The target is polyhydroxyalkanoic acid synthase from Pseudomonadota, possibly a single domain of it.

Target sequence: MSRIEILHPHARRPEDVRRLVADIAAKLQERYGVASTADGDDAIRLSGTGIQGRIRMQPGQVQVVAELGLLFSAMKDLVEDEIRRVLREKLG

Starting nanobody, numbered sequentially along the chain: QVQLVESGGGLVQPGRSLRLSCAASGYTIGYSPAAWYRQAPGKQRELVASIVGGDLTNYADSVKGRFTISRDNGKNTVYLQMNSLKPEDTAVYYCNVDDGEYWGQGTQVTVSS

A model of the two together, with the target as the first chain:
């Protein structure tokens, strides 16, 4: 089992960040087959078999945490690289 | 009731190919992690290939380039295409879905010179 944690700084306005994070969540949902749900005003939870994640909006940055089961953990670096790529694509 | 039915094993000569199938009933595979393991007599069961998410795959070094894991969610089935088979690939192959929760009964693959 393993854990990914990414802190991604950005210069987006707060009102834009919520929309962009929803877009990020939608991309991750399509890629990994996770279900997304709101987690208060400042986060989205992503849940699937063998992968549990959260995207949290923080001042000037976004935090992504993912807890990986056995088979996802075997591909941790690929998953982390892809999440970092999606964050850069959407948030800059 | 969840059942995984494995098929496609057999006796083949080195250099030939086999395709293993693992059909699920009572459980929708979807994007759930799935894997093929193998166990030769007197050895530990080892991961051969896995697929997570839509199409992320991983392979044991000993089979990389020769084996391909895939799935067809329309048939609720996971496959292992095994090309260029070698005697050291001889083992019982097991299908696993739901990140270790469900296992098939195993199918024998024997590669003999």
């Amino acid at each position: 089992m393993s854990r990914i944690e990414i802190l991604h700084p950005h210069a987006r306005r707060p009102e834009d960040v919520r929309r962009l994070v929803a877009d990020i969540a939608a991309k991750l949902q399509e890629r990994y087959g996770v279900a997304s749900t709101a987690d208060g005003d400042d986060a989205i939870r992503l849940s699937g078999t063998g992968i549990q994640g959260r995207i949290r909006m923080q001042p000037g940055q976004v935090q992504v945490v993912a807890e990986l089961g056995l088979l996802f953990s075997a591909m941790k670096d690929l998953v982390e690289d892809e999440i970092r790529r999606v964050l850069r694509e959407k948030l800059g | 009731q969840v059942q995984l039915v494995e098929s496609g094993g057999g006796l083949v000569q080195p250099g030939r190919s086999l395709r293993l199938s693992c059909a699920a009933s009572g459980y929708t595979i979807g994007y759930s992690p799935a894997a093929w393991y193998r166990q030769a007599p007197g050895k530990q069961r080892e991961l051969v290939a896995s697929i997570v998410g839509g199409d992320l795959t991983n392979y044991a070094d000993s089979v990389k380039g020769r084996f391909t894991i895939s799935r067809d969610n329309g048939k609720n089935t996971v496959y292992l295409q095994m090309n260029s088979l070698k005697p050291e690939d001889t083992a019982v192959y097991y299908c696993n879905v739901d990140d270790g929760e469900y296992w098939g009964q195993g199918t024998q693959v024997t590669v003999s010179s």

Every structure and binding outcome here is a computed prediction, and none has been measured.

## Round 1: P33I and G54N

Q: How does the P33I, G54N variant fare against the target compared with the starting design?

A: It is predicted to fare worse, so the starting design remains the parent. In CDR1, binder P33 rests against target T49, L71 and F72, and isoleucine keeps only L71 and F72. In CDR2, G54 makes a backbone hydrogen bond with target R31, while asparagine finds no lasting contact. Binder N58 gains contacts with target A74 and L78, but binder V52 leaves target L71. Either mutation could be responsible.

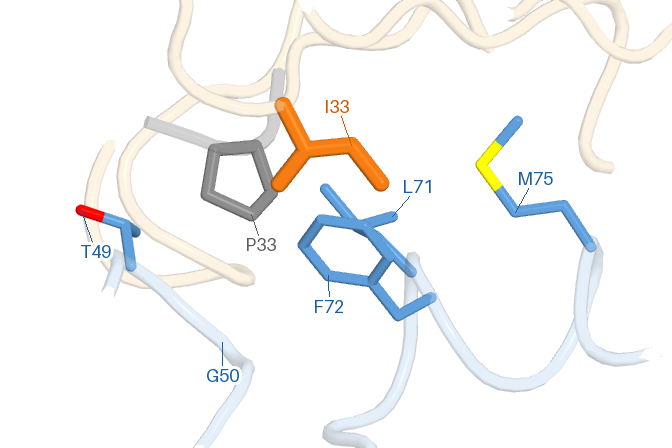
P33I is shown with target T49, G50, L71, F72 and M75, with the old side chain gray, the new one orange and target residues blue. These views use one predicted model apiece and draw its polar contacts as dashes; the text goes by what most predictions agree on, which may be fewer bonds.

## Round 2: G53L and G54V

Q: Should I prioritize G53L with G54V when choosing which binders to make?

A: No, predicted binding falls sharply, and the parent stays. Binder G53 only grazes target R31, Y32 and F72, whereas leucine presses against Y32 and F72. V54 lies against target R31 and Y32 but lacks the backbone hydrogen bond, and binder L56 loses target Y32. The added bulk may push CDR2 out of place, though this round cannot separate the two mutations.

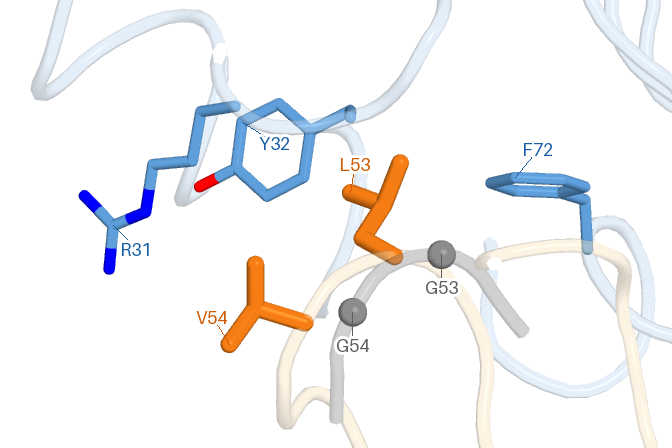
G53L and G54V are shown with target R31, Y32 and F72.

## Round 3: L56R

Q: Is L56R expected to increase the binder's affinity for the target?

A: No, a large decrease is expected, and the mutation is dropped. Binder L56, in CDR2, leans on target Y32. With arginine there, the complex cannot be modelled reliably. The nearby target surface includes the nonpolar M75, L78 and V79 as well as the positive R31, so it probably suits a positive charge poorly.

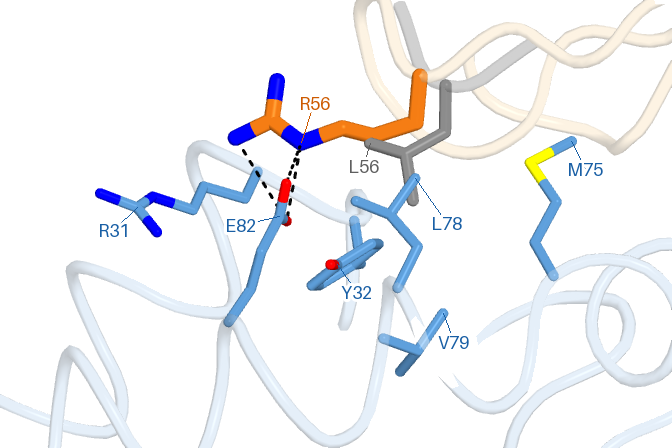
L56R is shown with target R31, Y32, M75, L78, V79 and E82.

## Round 4: L56Q and T57V

Q: Would L56Q with T57V disrupt binding to the target?

A: Yes, predicted binding is badly disrupted, so neither is kept. Binder Q56 still meets target Y32, as leucine does. V57 brushes target M75 and L78, where threonine brushes only M75. These small contact changes do not explain the drop. A polar amide beside a nonpolar patch may be costly, but T57V could also contribute.

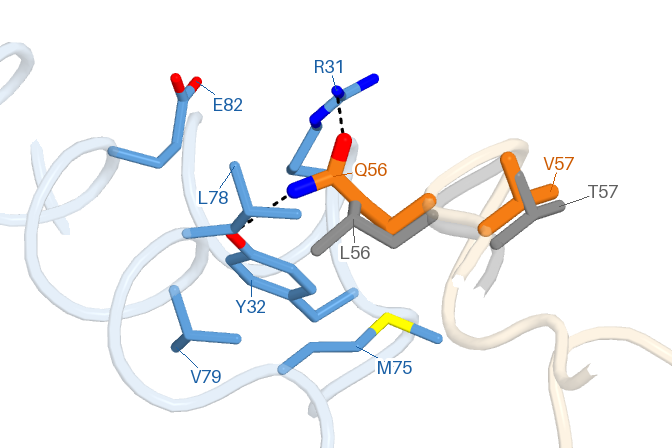
L56Q and T57V are shown with target R31, Y32, M75, L78, V79 and E82.

## Round 5: Y31H and G53V

Q: Would you keep the Y31H, G53V variant or drop it?

A: Drop it, because predicted binding suffers greatly. In the parent, binder Y31 in CDR1 sits against target Y32 and G33, and binder G53 just reaches target R31, Y32 and F72. The variant has no dependable placement on the target. Histidine offers a smaller, more polar ring and valine may crowd CDR2, but their effects cannot be told apart.

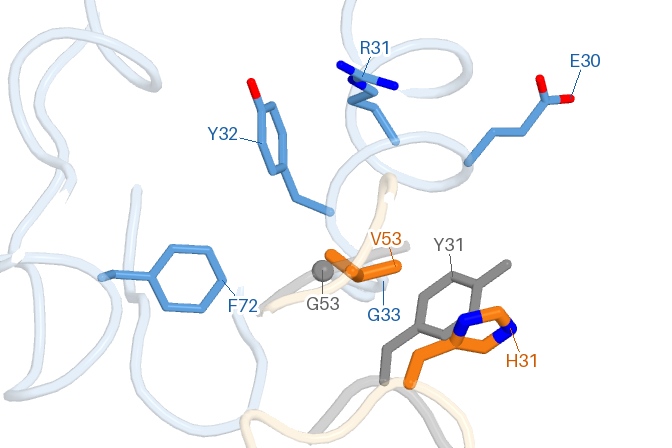
G53V and Y31H are shown with target E30, R31, Y32, G33 and F72.

## Round 6: S50F

Q: How does S50F compare with the parent?

A: It is predicted to fare far worse and is set aside. Binder S50, at the base of CDR2, touches target L71. Phenylalanine leaves the binding position uncertain. A nonpolar ring might seem a good partner for leucine, but there is probably too little room where binder A35 and V52 also meet that residue.

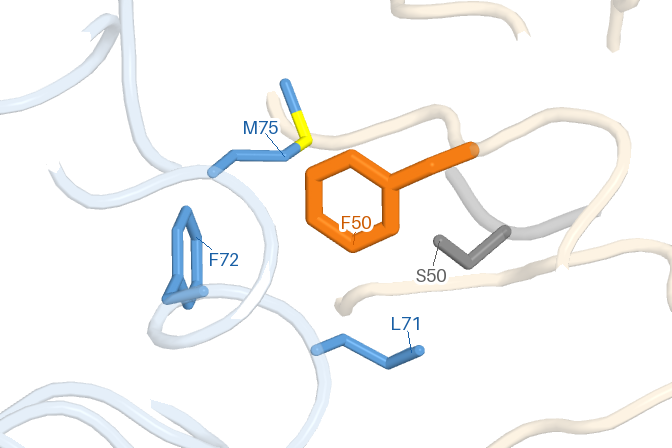
S50F is shown with target L71, F72 and M75.

## Round 7: S50K and D99Y

Q: Does S50K with D99Y deserve priority among the binders to make?

A: No, predicted binding drops steeply, and the parent is unchanged. Binder S50 contacts target L71, and D99 in CDR3 hydrogen bonds to the backbone of target L70 and L71. No trustworthy complex emerges for the variant. Lysine would put a long, charged chain beside a leucine, and tyrosine removes a compact hydrogen bond acceptor. Either could do harm.

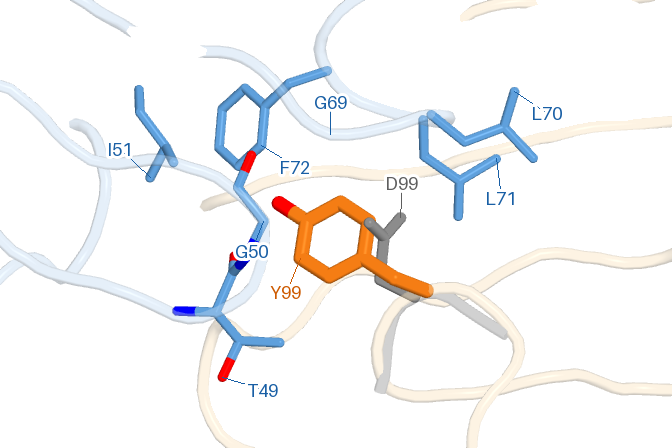
D99Y is shown with target T49, G50, I51, G69, L70, L71 and F72, with the variant laid onto the earlier design's pose.

## Round 8: Y31F and D98G

Q: Are Y31F and D98G together expected to raise affinity?

A: Yes, an increase is expected, and this variant becomes the parent. Binder F31 keeps tyrosine's contacts with target Y32 and G33 and adds target R31, so the hydroxyl seems dispensable. CDR3 position 98 only skims target T49 as either aspartate or glycine. Binder D99 now rests on target G50 and loses its hydrogen bonds to the L70 and L71 backbone. A better seated ring or a more flexible CDR3 could account for the gain.

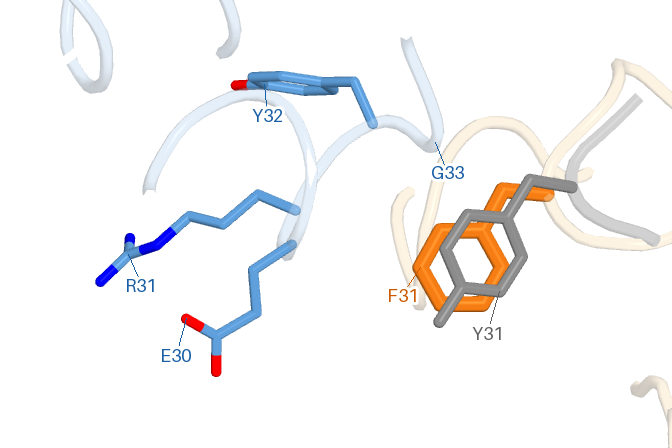
Y31F is shown with target E30, R31, Y32 and G33.

## Round 9: T57G and N58H

Q: Would T57G with N58H disrupt binding?

A: Yes, predicted binding weakens, so the Y31F, D98G parent stays. Binder position 57 has only a faint contact with target M75 before and after. H58 keeps asparagine's contact with M75 and adds target A74. The contacts do not account for the loss, although glycine may loosen this stretch of CDR2.

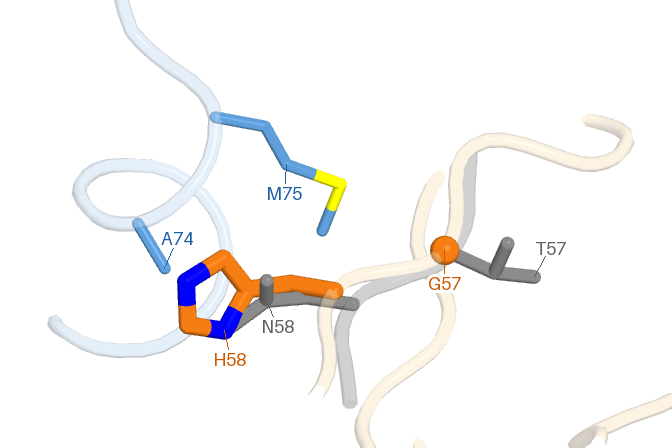
N58H and T57G are shown with target A74 and M75.

## Round 10: D99P

Q: Would you keep D99P or drop it?

A: Drop it, as predicted binding suffers severely. Binder D99 lies against target G50 in the parent, and the proline variant cannot be placed with confidence. Proline removes the carboxylate and restricts the backbone, either of which could spoil the fit of CDR3 against the target.

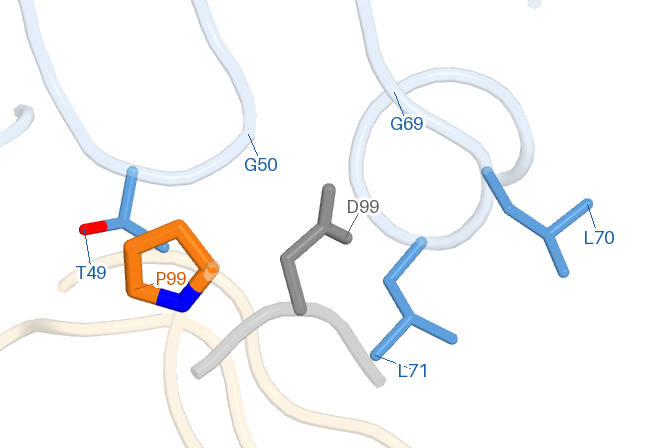
D99P is shown with target T49, G50, G69, L70 and L71, with the variant laid onto the earlier design's pose.

## Round 11: G54V

Q: How does G54V alone fare compared with the parent?

A: It is predicted to fare better and joins Y31F and D98G in the new parent. Binder V54 keeps the backbone hydrogen bond with target R31 and adds side chain contact with it, probably along the arginine's nonpolar stem. Binder F31 loses touch with target Y32. The result points to G53L as the likelier problem in round 2, although the parent there was different.

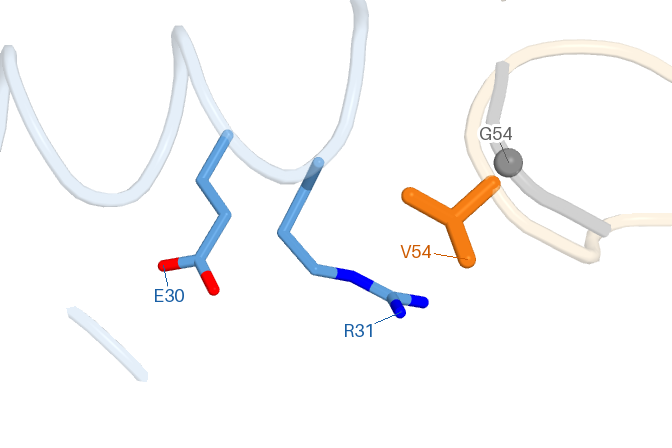
G54V is shown with target E30 and R31.

## Round 12: G53I

Q: Should I prioritize G53I?

A: No, predicted binding falls a long way, and glycine stays. Binder G53 makes only glancing contact with target R31, Y32 and F72, while isoleucine bears on Y32 and F72. However, binder V54 loses its backbone hydrogen bond with target R31, and framework L47 loses target L71. As the leucine and valine variants also suggest, a bulky side chain here seems to prevent CDR2 from seating properly.

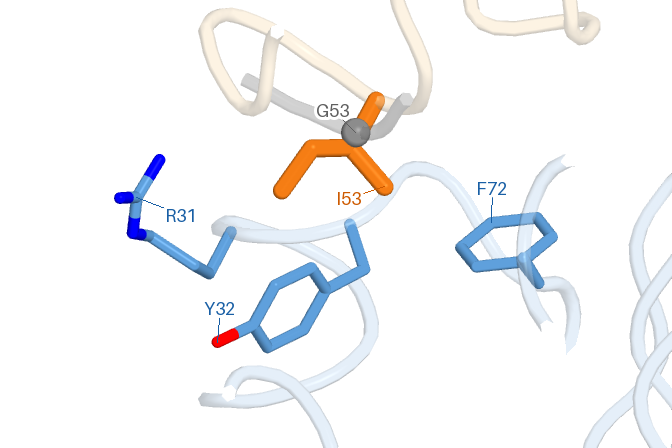
G53I is shown with target R31, Y32 and F72.

## Round 13: S50F and G98T

Q: Is S50F with G98T expected to increase affinity?

A: No, a large decrease is expected, so both are discarded. In this parent, binder S50 lightly touches target L71 and M75. Phenylalanine reaches target L71, F72, M75 and L78, but binder A35, L47 and V52 all lose L71, while Y37 picks it up. T98 gives up glycine's faint contact with target T49. The ring seems to displace its neighbors, in line with round 6, though G98T may add to the loss.

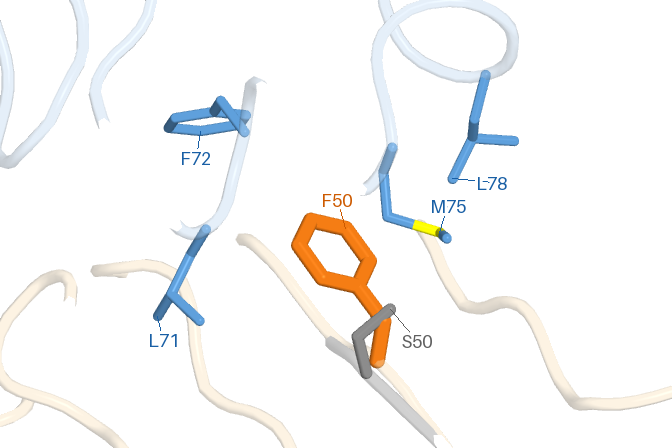
S50F is shown with target L71, F72, M75 and L78, with the old binder laid onto the new pose.

## Round 14: A35L and D99N

Q: Would A35L with D99N disrupt binding to the target?

A: Yes, predicted binding is heavily disrupted, and the parent stands. Binder L35 still meets target L71, as alanine does, but binder L47 and V52 lose it, and binder P33 loses target T49. N99 trades aspartate's firm contact with target G50 for weak ones with T49, G50, G69, L70 and L71. Crowding around L71, the lost charge or both may be responsible.

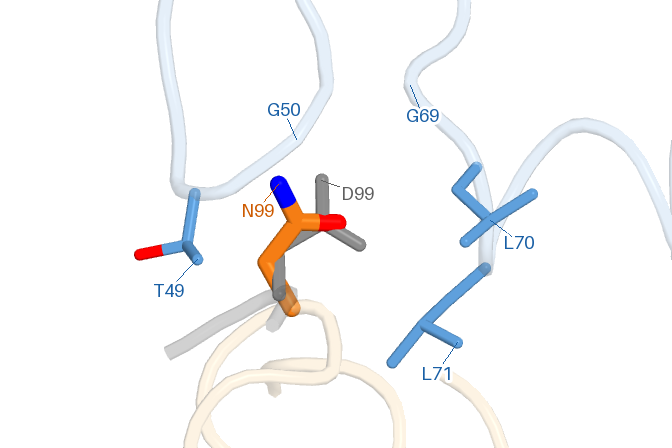
D99N is shown with target T49, G50, G69, L70 and L71.

## Round 15: L56G

Q: Is the L56G variant one to keep or to drop?

A: Drop it, since predicted binding suffers. In this parent, binder L56 sits against target V79, whereas glycine only grazes target M75 and L78. Removing the side chain probably leaves this nonpolar helical surface poorly covered.

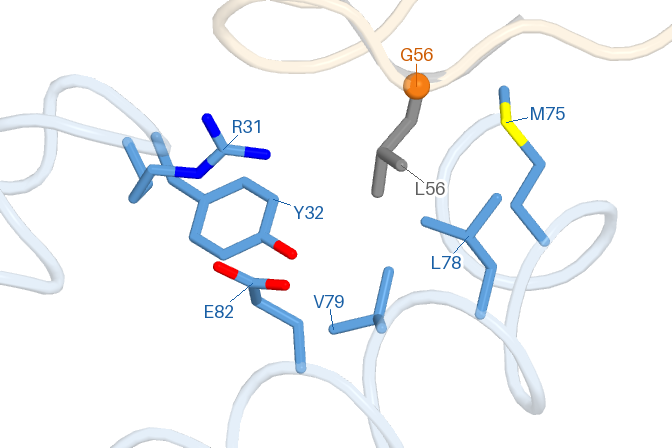
L56G is shown with target R31, Y32, M75, L78, V79 and E82.

## Round 16: G30E and L56M

Q: How does the G30E, L56M variant compare with the parent?

A: It is predicted to fare better, and both mutations are carried forward. Binder M56 keeps leucine's contact with target V79 and adds target Y32, M75 and L78. CDR1 position 30 has no consistent target contact as glycine or glutamate. Binder F31 gains target R31 and Y32, while binder S32 loses target T49. Flexible, nonpolar methionine is the more obvious explanation, but an indirect effect of G30E cannot be excluded.

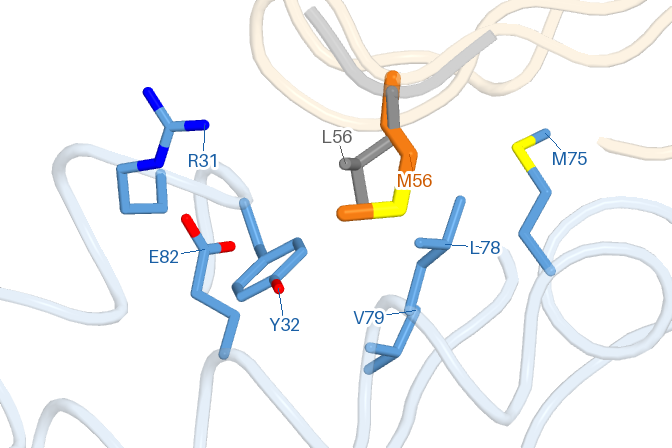
L56M is shown with target R31, Y32, M75, L78, V79 and E82.

## The resulting design

The best design overall carries G30E, Y31F, G54V, L56M and D98G. It is predicted to bind far better than the starting nanobody, and its interface is modelled with confidence.

Its sequence: QVQLVESGGGLVQPGRSLRLSCAASGYTIEFSPAAWYRQAPGKQRELVASIVGVDMTNYADSVKGRFTISRDNGKNTVYLQMNSLKPEDTAVYYCNVGDGEYWGQGTQVTVSS

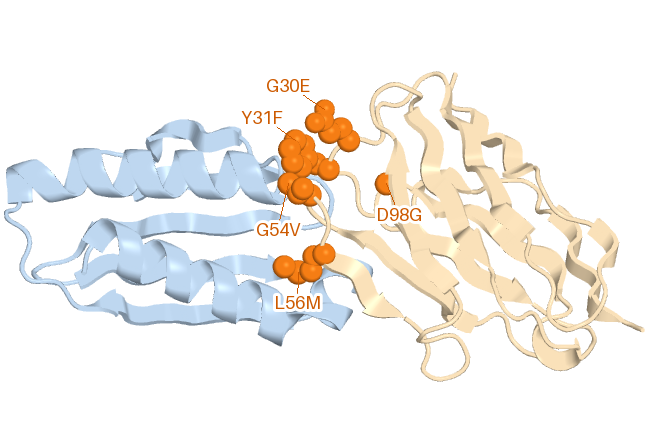
The whole final complex is shown with the target pale blue, the binder pale orange and side chains that differ from the start as orange spheres.

## What this target wants

The predictions favor a close nonpolar fit around target L71 and F72. Binder P33, A35, L47 and V52 surround L71, with P33 and V52 also meeting F72, and a small serine at binder position 50 appears to leave them room.

At target R31, Y32 and G33, the favored design places phenylalanine at binder position 31. Binder V54 gives R31 both a backbone hydrogen bond and nonpolar contact, and binder D55 forms a salt bridge with it. Binder position 56 appears to need a long, nonpolar side chain such as methionine to span target Y32, M75, L78 and V79, with binder N58 also covering M75. In CDR3, aspartate is favored at 99, where it rests on target G50 and G69 and, in the best design, hydrogen bonds to the L71 backbone.

The predictions argue against bulk at binder positions 50 and 53, arginine or glycine at 56, and proline at 99. Leucine at 35, glutamine at 56, and tyrosine or asparagine at 99 are also suspect, though each appears only alongside another mutation. Added contacts are not enough when they come at the expense of the fit around target L71 or the backbone bond to target R31.